Side-chain replacements in a nanobody against a DUF3574 protein

The surface covered by this nanobody was a mostly helical face of a DUF3574 domain-containing protein from Sphingomonadales. On that face, small alanines and larger nonpolar side chains lay among polar and charged groups. All structures and outcomes described here were computed, and none was measured in an experiment.

Target sequence: MEYTHISRIYFGMAIPSGGAVSKEDWAAFEAENIAAYFPDGYTVLPAEGAWRDTDTGQTIHEPTIVVEVAHDGSAQTQAAIRIVATIYKTLFHQQAVMVQTARAEVGFI

Starting nanobody sequence: DVQLQASGGGSVQAGGSLRLSCVASQNISDDVPMGWYRQVPGSQRERVALIYEDYTFYAGSVEGRFTISRDNAKNSIYLQMNNLKPEDSAVYYCRADGDNIYWGQGTQVTVSS

Predicted starting complex, target first:
Amino acid sequence: MEYTHISRIYFGMAIPSGGAVSKEDWAAFEAENIAAYFPDGYTVLPAEGAWRDTDTGQTIHEPTIVVEVAHDGSAQTQAAIRIVATIYKTLFHQQAVMVQTARAEVGFI
Amino acid sequence: DVQLQASGGGSVQAGGSLRLSCVASQNISDDVPMGWYRQVPGSQRERVALIYEDYTFYAGSVEGRFTISRDNAKNSIYLQMNNLKPEDSAVYYCRADGDNIYWGQGTQVTVSS
Repeated sequence: MEYTHISRIYFGMAIPSGGAVSKEDWAAFEAENIAAYFPDGYTVLPAEGAWRDTDTGQTIHEPTIVVEVAHDGSAQTQAAIRIVATIYKTLFHQQAVMVQTARAEVGFI
Repeated sequence: DVQLQASGGGSVQAGGSLRLSCVASQNISDDVPMGWYRQVPGSQRERVALIYEDYTFYAGSVEGRFTISRDNAKNSIYLQMNNLKPEDSAVYYCRADGDNIYWGQGTQVTVSS
């Protein structure tokens, strides 16, 4: 099977009510969701995000974990991406989880 | 707020079948992930099945034996459990990941050898 898509899921680590997603919470979420739904492989990229909070007008900076998955664009895989994002949003009270999907030529040398 | 009621547990011999039901107090949109979890005393709850829209996902330990389904007219999800094994003995819970995480009360499944 050829991979034709790359998706990136952006997990902000700040919790709006206060505090942050701990290492332990991330590890549990990753094992239960990321590893479970993307067994063929994925990459975890530590990052820093910045975005404007439209309610306050302030720029918010937060640690961010980006999960990158190469896939075949199947409806099942795209549903898995939406499920993972939805569960994270609910579990850590996020306003939104950004998902980017693009067509790509993916090779393994 | 959404209330979930799980039922259908019981005692069965290995190789037997049970069907669990989870009824929601109100309609739940198909884009809300719903699932079945189980817990053995002293362990954390583990997800065994999840349904989202028309897509289903299963833990490896139950794949091929368990089937999750949804009946929107009855605000319900089900778990058909076939070829039950003693290691499937646990308290089973349903969960919905909507605007909050909603848990049902547990229903006991006991599988004797």

Each step made one or more replacements in the baseline, meaning the best design up to that point, and was judged against it.

The first step changed the binder's tyrosine 52 to aspartate, aspartate 97 to histidine and glycine 98 to threonine. Tyr52, in the CDR2 loop, had rested against target Ala79, Arg82 and Ile83 and hydrogen-bonded to that arginine. In CDR3, Asp97 had grazed target Thr86, Ile87 and Thr90, and the Gly98 backbone had hydrogen-bonded to Thr90. The modelled interaction got much weaker, with no reliable placement of the binder. Trading an aromatic ring for a charge beside nonpolar residues may have been costly, although the replacements could not be judged separately.

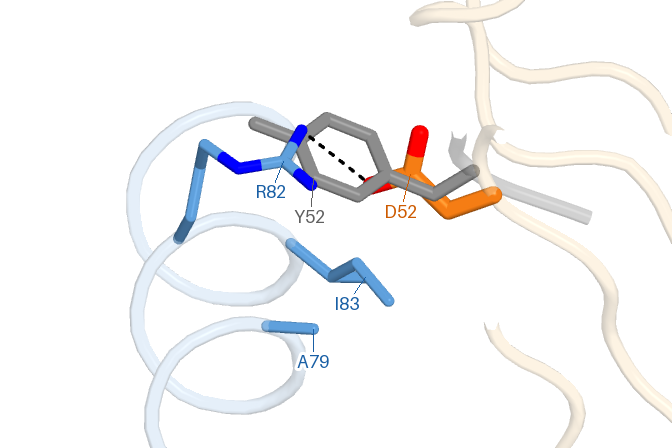
Tyrosine 52 to aspartate, with the old side chain in gray, the new one in orange and target Ala79, Arg82 and Ile83 in blue. Dashes in these pictures mark polar contacts in a single prediction; only those that persist from model to model count as bonds in the text.

The second step changed phenylalanine 57 to tyrosine in CDR2, where the ring had lain against target Tyr37, Gln76, Ala80 and Ile83. This was predicted to strengthen binding, and the variant became the baseline. Tyr57 kept those contacts and added hydrogen bonds to the backbone of Gln76 and Ala80, while binder Pro33 gained contact with target Ile83. The hydroxyl probably helped by reaching polar backbone atoms without disturbing the ring's fit.

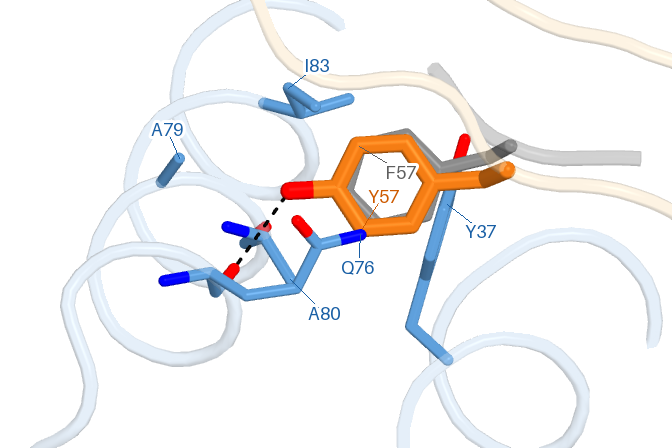
Phenylalanine 57 to tyrosine, beside target Tyr37, Gln76, Ala80 and Ile83.

The third step changed tyrosine 55 to arginine, at a CDR2 position that had covered target Ala75, Gln76 and Ala79. The variant came out far behind in the prediction and had no dependable bound arrangement. Alanines leave a shallow, nonpolar patch on a helix, which likely suited a flat ring better than a flexible, charged chain.

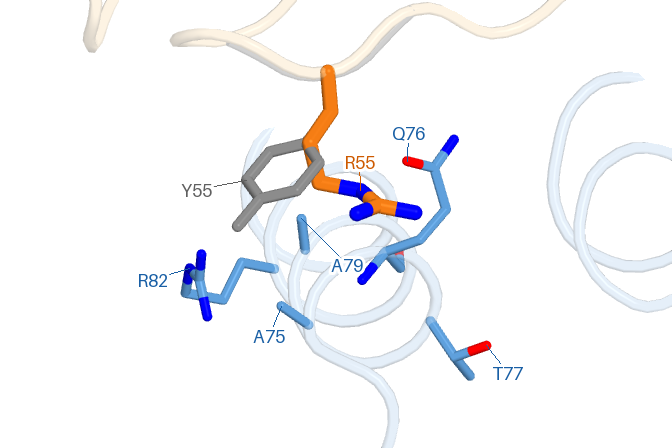
Tyrosine 55 to arginine, overlaid on the earlier design's pose near target Ala75, Gln76 and Ala79.

The fourth step combined aspartate 31 to isoleucine, tyrosine 55 to phenylalanine and aspartate 97 to serine. Asp31, in CDR1, had only brushed target Thr86, Tyr55 had covered the alanine patch, and Asp97 in this baseline had leaned on target Ile87. The combination was computed to be strongly unfavorable. No trustworthy complex emerged, so there were no contacts to show which replacement was responsible.

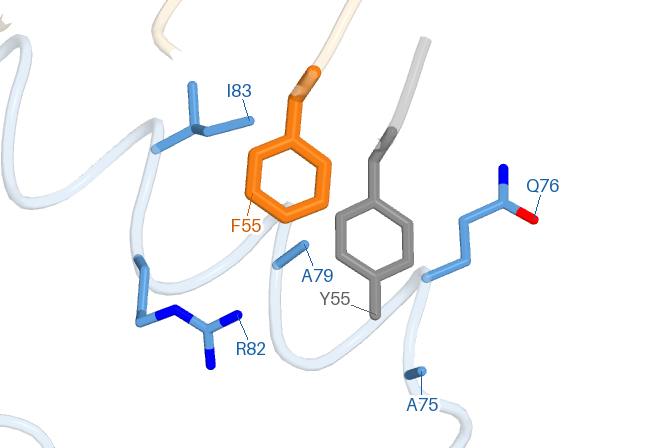
Tyrosine 55 to phenylalanine, with target Ala75, Gln76, Ala79, Arg82 and Ile83.

The fifth step changed only aspartate 97 to tyrosine, at the contact with target Ile87. Predicted binding was about the same, and the baseline was kept. Tyr97 reached target Thr90 as well as Ile87. The binder's framework residue Arg47 moved against target Glu32, but lost its hydrogen bond to that residue's backbone and its packing with target Tyr37. The gains and losses may have cancelled.

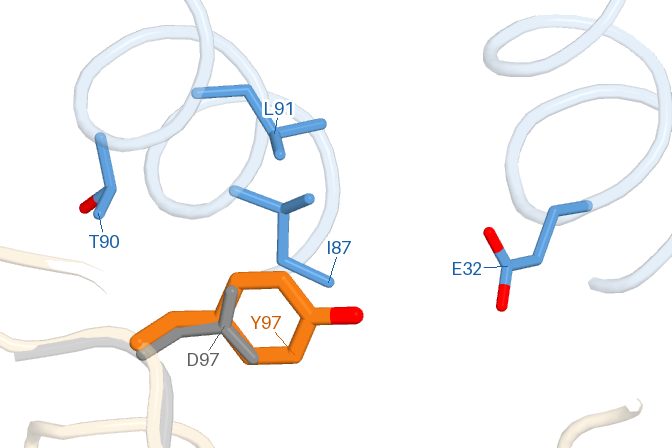
Aspartate 97 to tyrosine, with target Glu32, Ile87, Thr90 and Leu91.

The sixth step changed asparagine 100 to serine in CDR3, where the asparagine had made only glancing contact with target Thr90. The modelled interaction was essentially unchanged, and the replacement was not retained. Serine touched Thr90 just as lightly, which suggested that neither side chain contributed much.

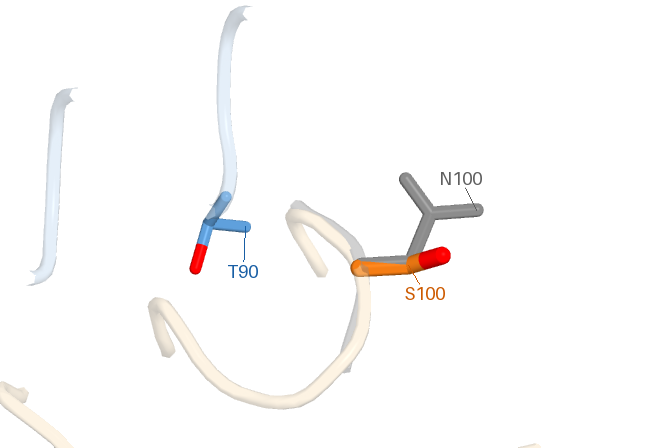
Asparagine 100 to serine, near target Thr90.

The seventh step paired tyrosine 55 to phenylalanine with glycine 98 to histidine. Tyr55 had lain over target Ala75, Gln76 and Ala79, and Gly98 had bonded through its backbone to target Thr90. The pair came out ahead in the prediction, and both were carried forward. Phe55 covered the same patch, so the hydroxyl appeared dispensable there. His98 only skimmed Thr90, but binder Asp97 shifted from target Ile87 to press against Thr90 and hydrogen-bond to it. Binder Arg47 traded its bond to the target Glu32 backbone for packing on that residue. The rearrangement may have helped, but neither replacement could be credited alone.

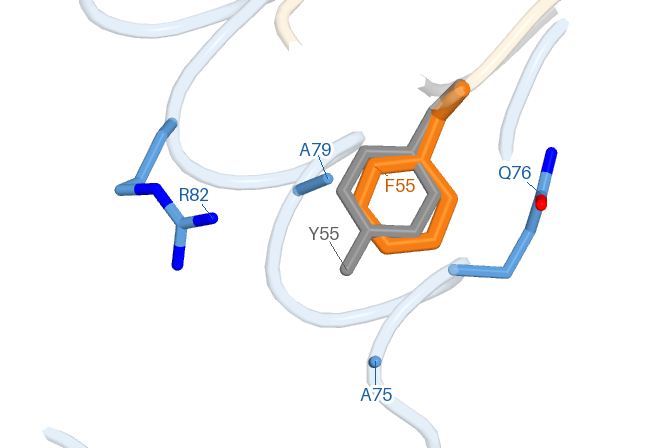
Tyrosine 55 to phenylalanine, beside target Ala75, Gln76, Ala79 and Arg82.

The eighth step changed tyrosine 52 to asparagine, threonine 56 to arginine and aspartate 97 to asparagine. Tyr52 had contacted target Ala79, Arg82 and Ile83, the Thr56 backbone had bonded to target Gln76, and Asp97 had engaged target Thr90. These replacements were predicted to weaken binding greatly, and the binder's position became uncertain. Loss of the ring at 52 was again a plausible cause, though not an isolated one.

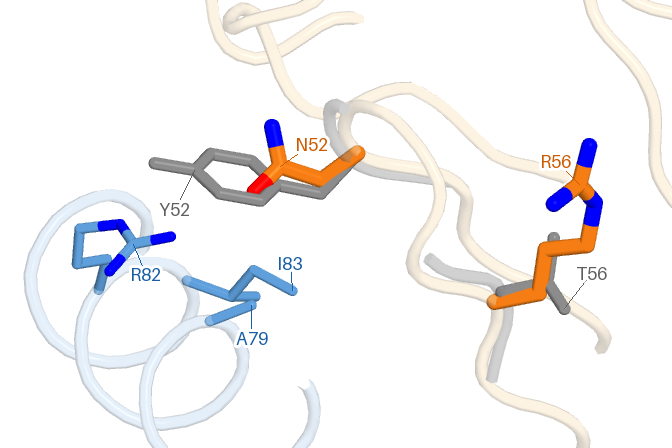
Tyrosine 52 to asparagine and threonine 56 to arginine, overlaid on the earlier design's pose with target Ala79, Arg82 and Ile83.

The ninth step changed tyrosine 57 to phenylalanine and, in CDR3, isoleucine 101 to valine. Tyr57 had sat among target Tyr37, Gln76, Ala80 and Ile83, and Ile101 had touched target Thr90 and Leu91. The variant came out roughly level in the prediction, so the baseline stood. Phe57 lost the hydrogen bonds to the target backbone but added contact with Ala79, and Val101 reached only Leu91. Among other shifts, binder Asp97 regained target Ile87 and lost its bond to Thr90, while the His98 backbone formed one. Such adjustments may have offset the hydroxyl's earlier benefit.

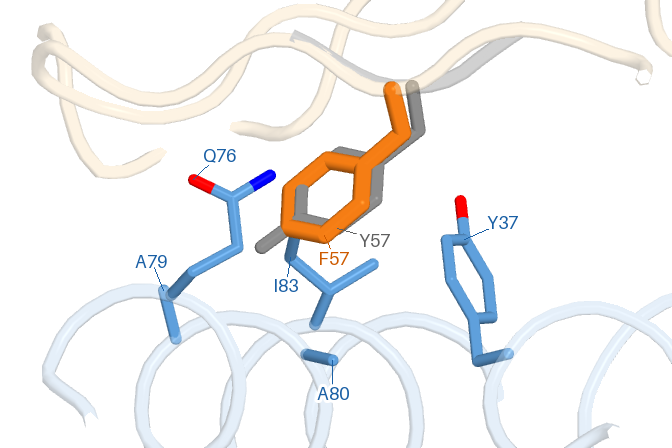
Tyrosine 57 to phenylalanine, among target Tyr37, Gln76, Ala79, Ala80 and Ile83.

The tenth step changed tyrosine 57 to glycine, at the same site between target Tyr37 and the helix bearing Ala80 and Ile83. The modelled interaction became far weaker, and no convincing complex was found. Glycine has no side chain, so it probably left this nonpolar surface uncovered and may also have loosened the binder's backbone.

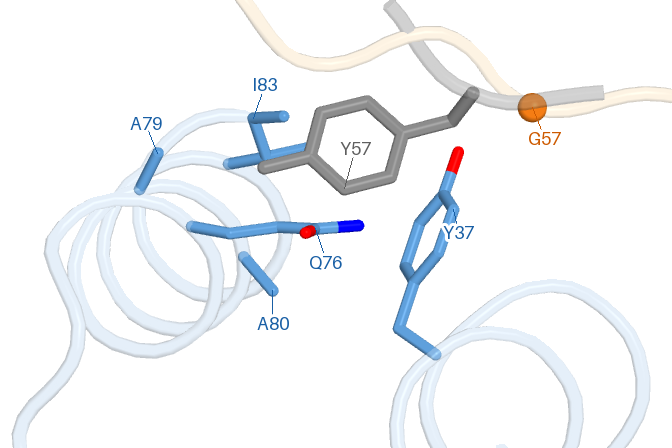
Tyrosine 57 to glycine, with target Tyr37, Gln76, Ala80 and Ile83.

The eleventh step combined phenylalanine 55 to serine, tyrosine 57 to isoleucine and aspartate 97 to tyrosine. The rings had covered target Tyr37 and the helix from Ala75 to Ile83, while Asp97 had held target Thr90. This set fell far behind in the prediction. Ser55 merely grazed target Ala79 and Arg82, and Ile57 kept Tyr37, Ala80 and Ile83 but lost Gln76 and the backbone bonds. Binder Tyr52 also lost some contacts. Tyr97 met target Ile87 and Thr90, and binder Arg95 formed a salt bridge with target Glu32, but these gains apparently could not make up for the reduced CDR2 packing.

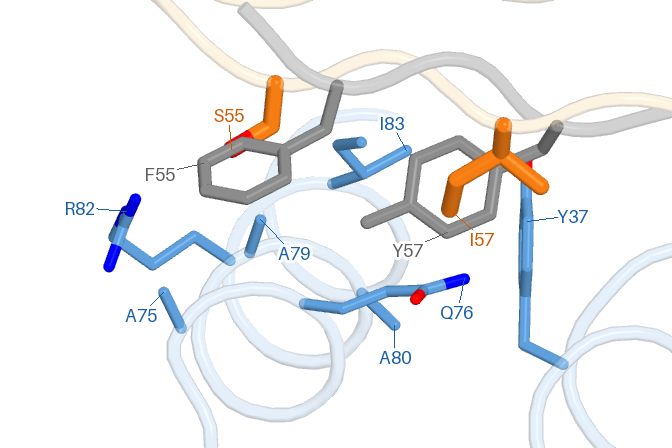
Tyrosine 57 to isoleucine and phenylalanine 55 to serine, with target Tyr37, Ala75, Gln76, Ala79, Ala80 and Ile83.

The twelfth step changed phenylalanine 55 to leucine, over target Ala75, Gln76 and Ala79. It was computed to be highly unfavorable, and the binder could not be placed with confidence. Since leucine is also nonpolar, the patch seemed to need the breadth and flatness of a ring.

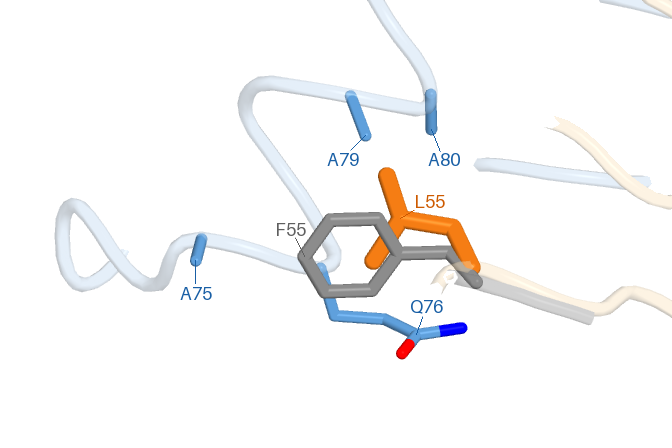
Phenylalanine 55 to leucine, overlaid on the earlier design's pose near target Ala75, Gln76, Ala79 and Ala80.

The thirteenth step changed tyrosine 52 to histidine, where the tyrosine had touched target Ala79 and Ile83 and both contacted and hydrogen-bonded to Arg82. Predicted binding weakened sharply, leaving no reliable structure to inspect. This replacement isolated position 52 and suggested that a smaller, more polar ring could not match tyrosine against Ile83 and the arginine side chain.

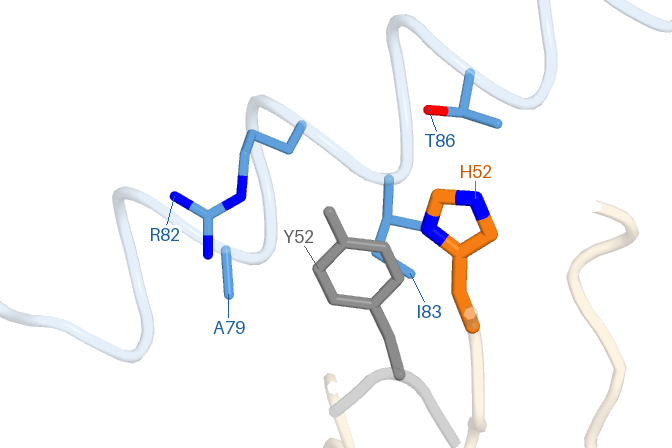
Tyrosine 52 to histidine, with target Ala79, Arg82, Ile83 and Thr86.

The fourteenth step changed tyrosine 57 to phenylalanine, arginine 95 to isoleucine and aspartate 97 to tyrosine. Tyr57 had bonded to the target backbone at Gln76 and Ala80, Arg95 in CDR3 had scarcely reached target Ile87, and Asp97 had bonded to target Thr90. The modelled interaction got stronger, and this variant became the baseline.

Phe57 lay against target Tyr37, Ala79, Ala80 and Ile83, Tyr97 covered target Ile87 and Thr90, and Ile95 made no consistent contact. The binder's own Tyr37, in the framework, now touched and hydrogen-bonded to target Glu32, and binder Arg47 recovered its bond to the Glu32 backbone. Binder Tyr52 lost its Ala79 contact and its hydrogen bond to Arg82, and Ile101 lost Thr90. The replacements at 57 and 97 had brought no gain in earlier settings, so removing Arg95 may have let the framework approach Glu32, although that replacement was never tested alone.

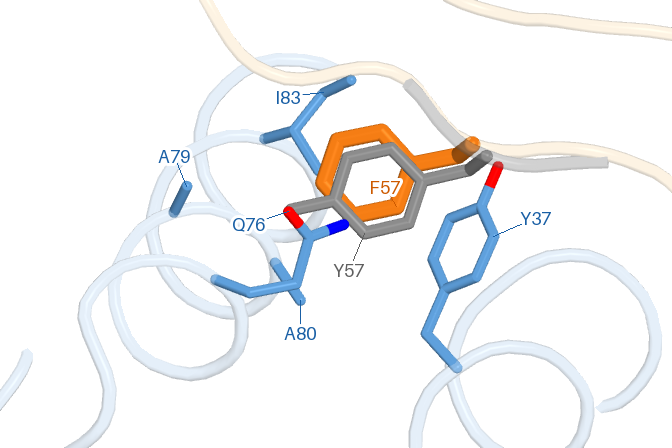
Tyrosine 57 to phenylalanine, beside target Tyr37, Ala79, Ala80 and Ile83.

The fifteenth step changed histidine 98 to glycine. In this baseline, the His98 backbone had hydrogen-bonded to target Thr90. The replacement was computed to be about neutral, and histidine stayed. Glycine made the same bond, which implied that the side chain mattered little in this setting.

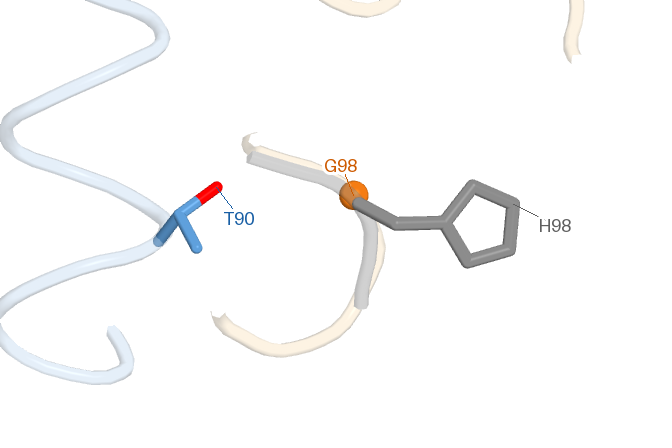
Histidine 98 to glycine, near target Thr90.

The sixteenth step changed phenylalanine 55 to leucine in the updated baseline, where the ring still covered target Ala75, Gln76 and Ala79. The variant came out far behind in the prediction and was dropped. Leu55 touched the alanines but not Gln76, and binder Arg47 lost its bond to the target Glu32 backbone. The branched side chain probably covered too little of the patch.

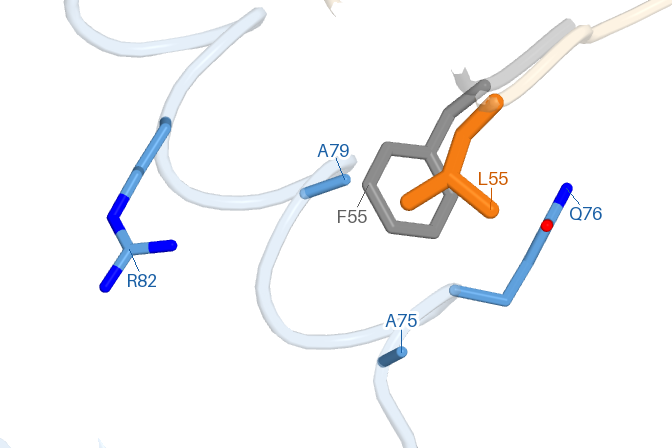
Phenylalanine 55 to leucine, with target Ala75, Gln76, Ala79 and Arg82.

The best design overall came from the fourteenth step and was predicted to bind far more strongly than the start. It carried tyrosine 55 to phenylalanine, arginine 95 to isoleucine, aspartate 97 to tyrosine and glycine 98 to histidine, with position 57 back at its original phenylalanine.

Final nanobody sequence: DVQLQASGGGSVQAGGSLRLSCVASQNISDDVPMGWYRQVPGSQRERVALIYEDFTFYAGSVEGRFTISRDNAKNSIYLQMNNLKPEDSAVYYCIAYHDNIYWGQGTQVTVSS

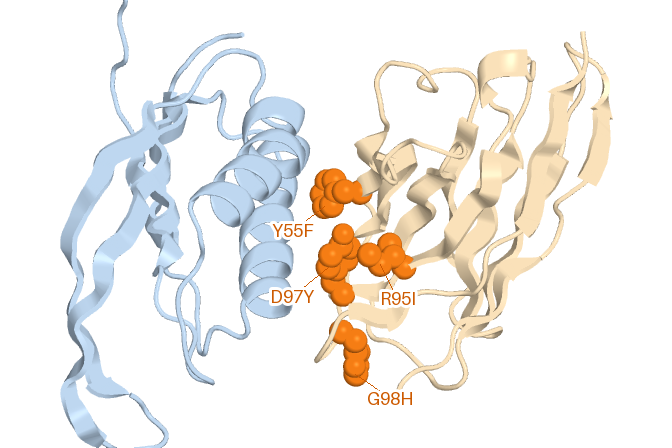
The whole final complex, with the target in pale blue, the binder in pale orange and the side chains that differ from the start as orange spheres.

Above all, the predictions favored aromatic CDR2 side chains along the target helix from Ala75 to Ile83: tyrosine at 52, and phenylalanine or tyrosine at 55 and 57. The value of a hydroxyl at 57 appeared to depend on the surrounding sequence. Around this core, binder Pro33 and Leu50 met target Ile83, Glu53 formed a salt bridge with target Arg82, and framework Tyr37 and Arg47 engaged the region around target Glu32, though none of these binder residues was varied.

The predictions allowed more freedom in CDR3. They favored Tyr97 over target Ile87 and Thr90 when it came with Ile95 and Phe57, and they tolerated glycine or histidine at 98, asparagine or serine at 100, and a branched nonpolar residue at 101 against target Leu91. The replacements to avoid were those that removed a large CDR2 ring, since every variant with a smaller, aliphatic or charged residue at 52, 55 or 57 was predicted to bind much more weakly.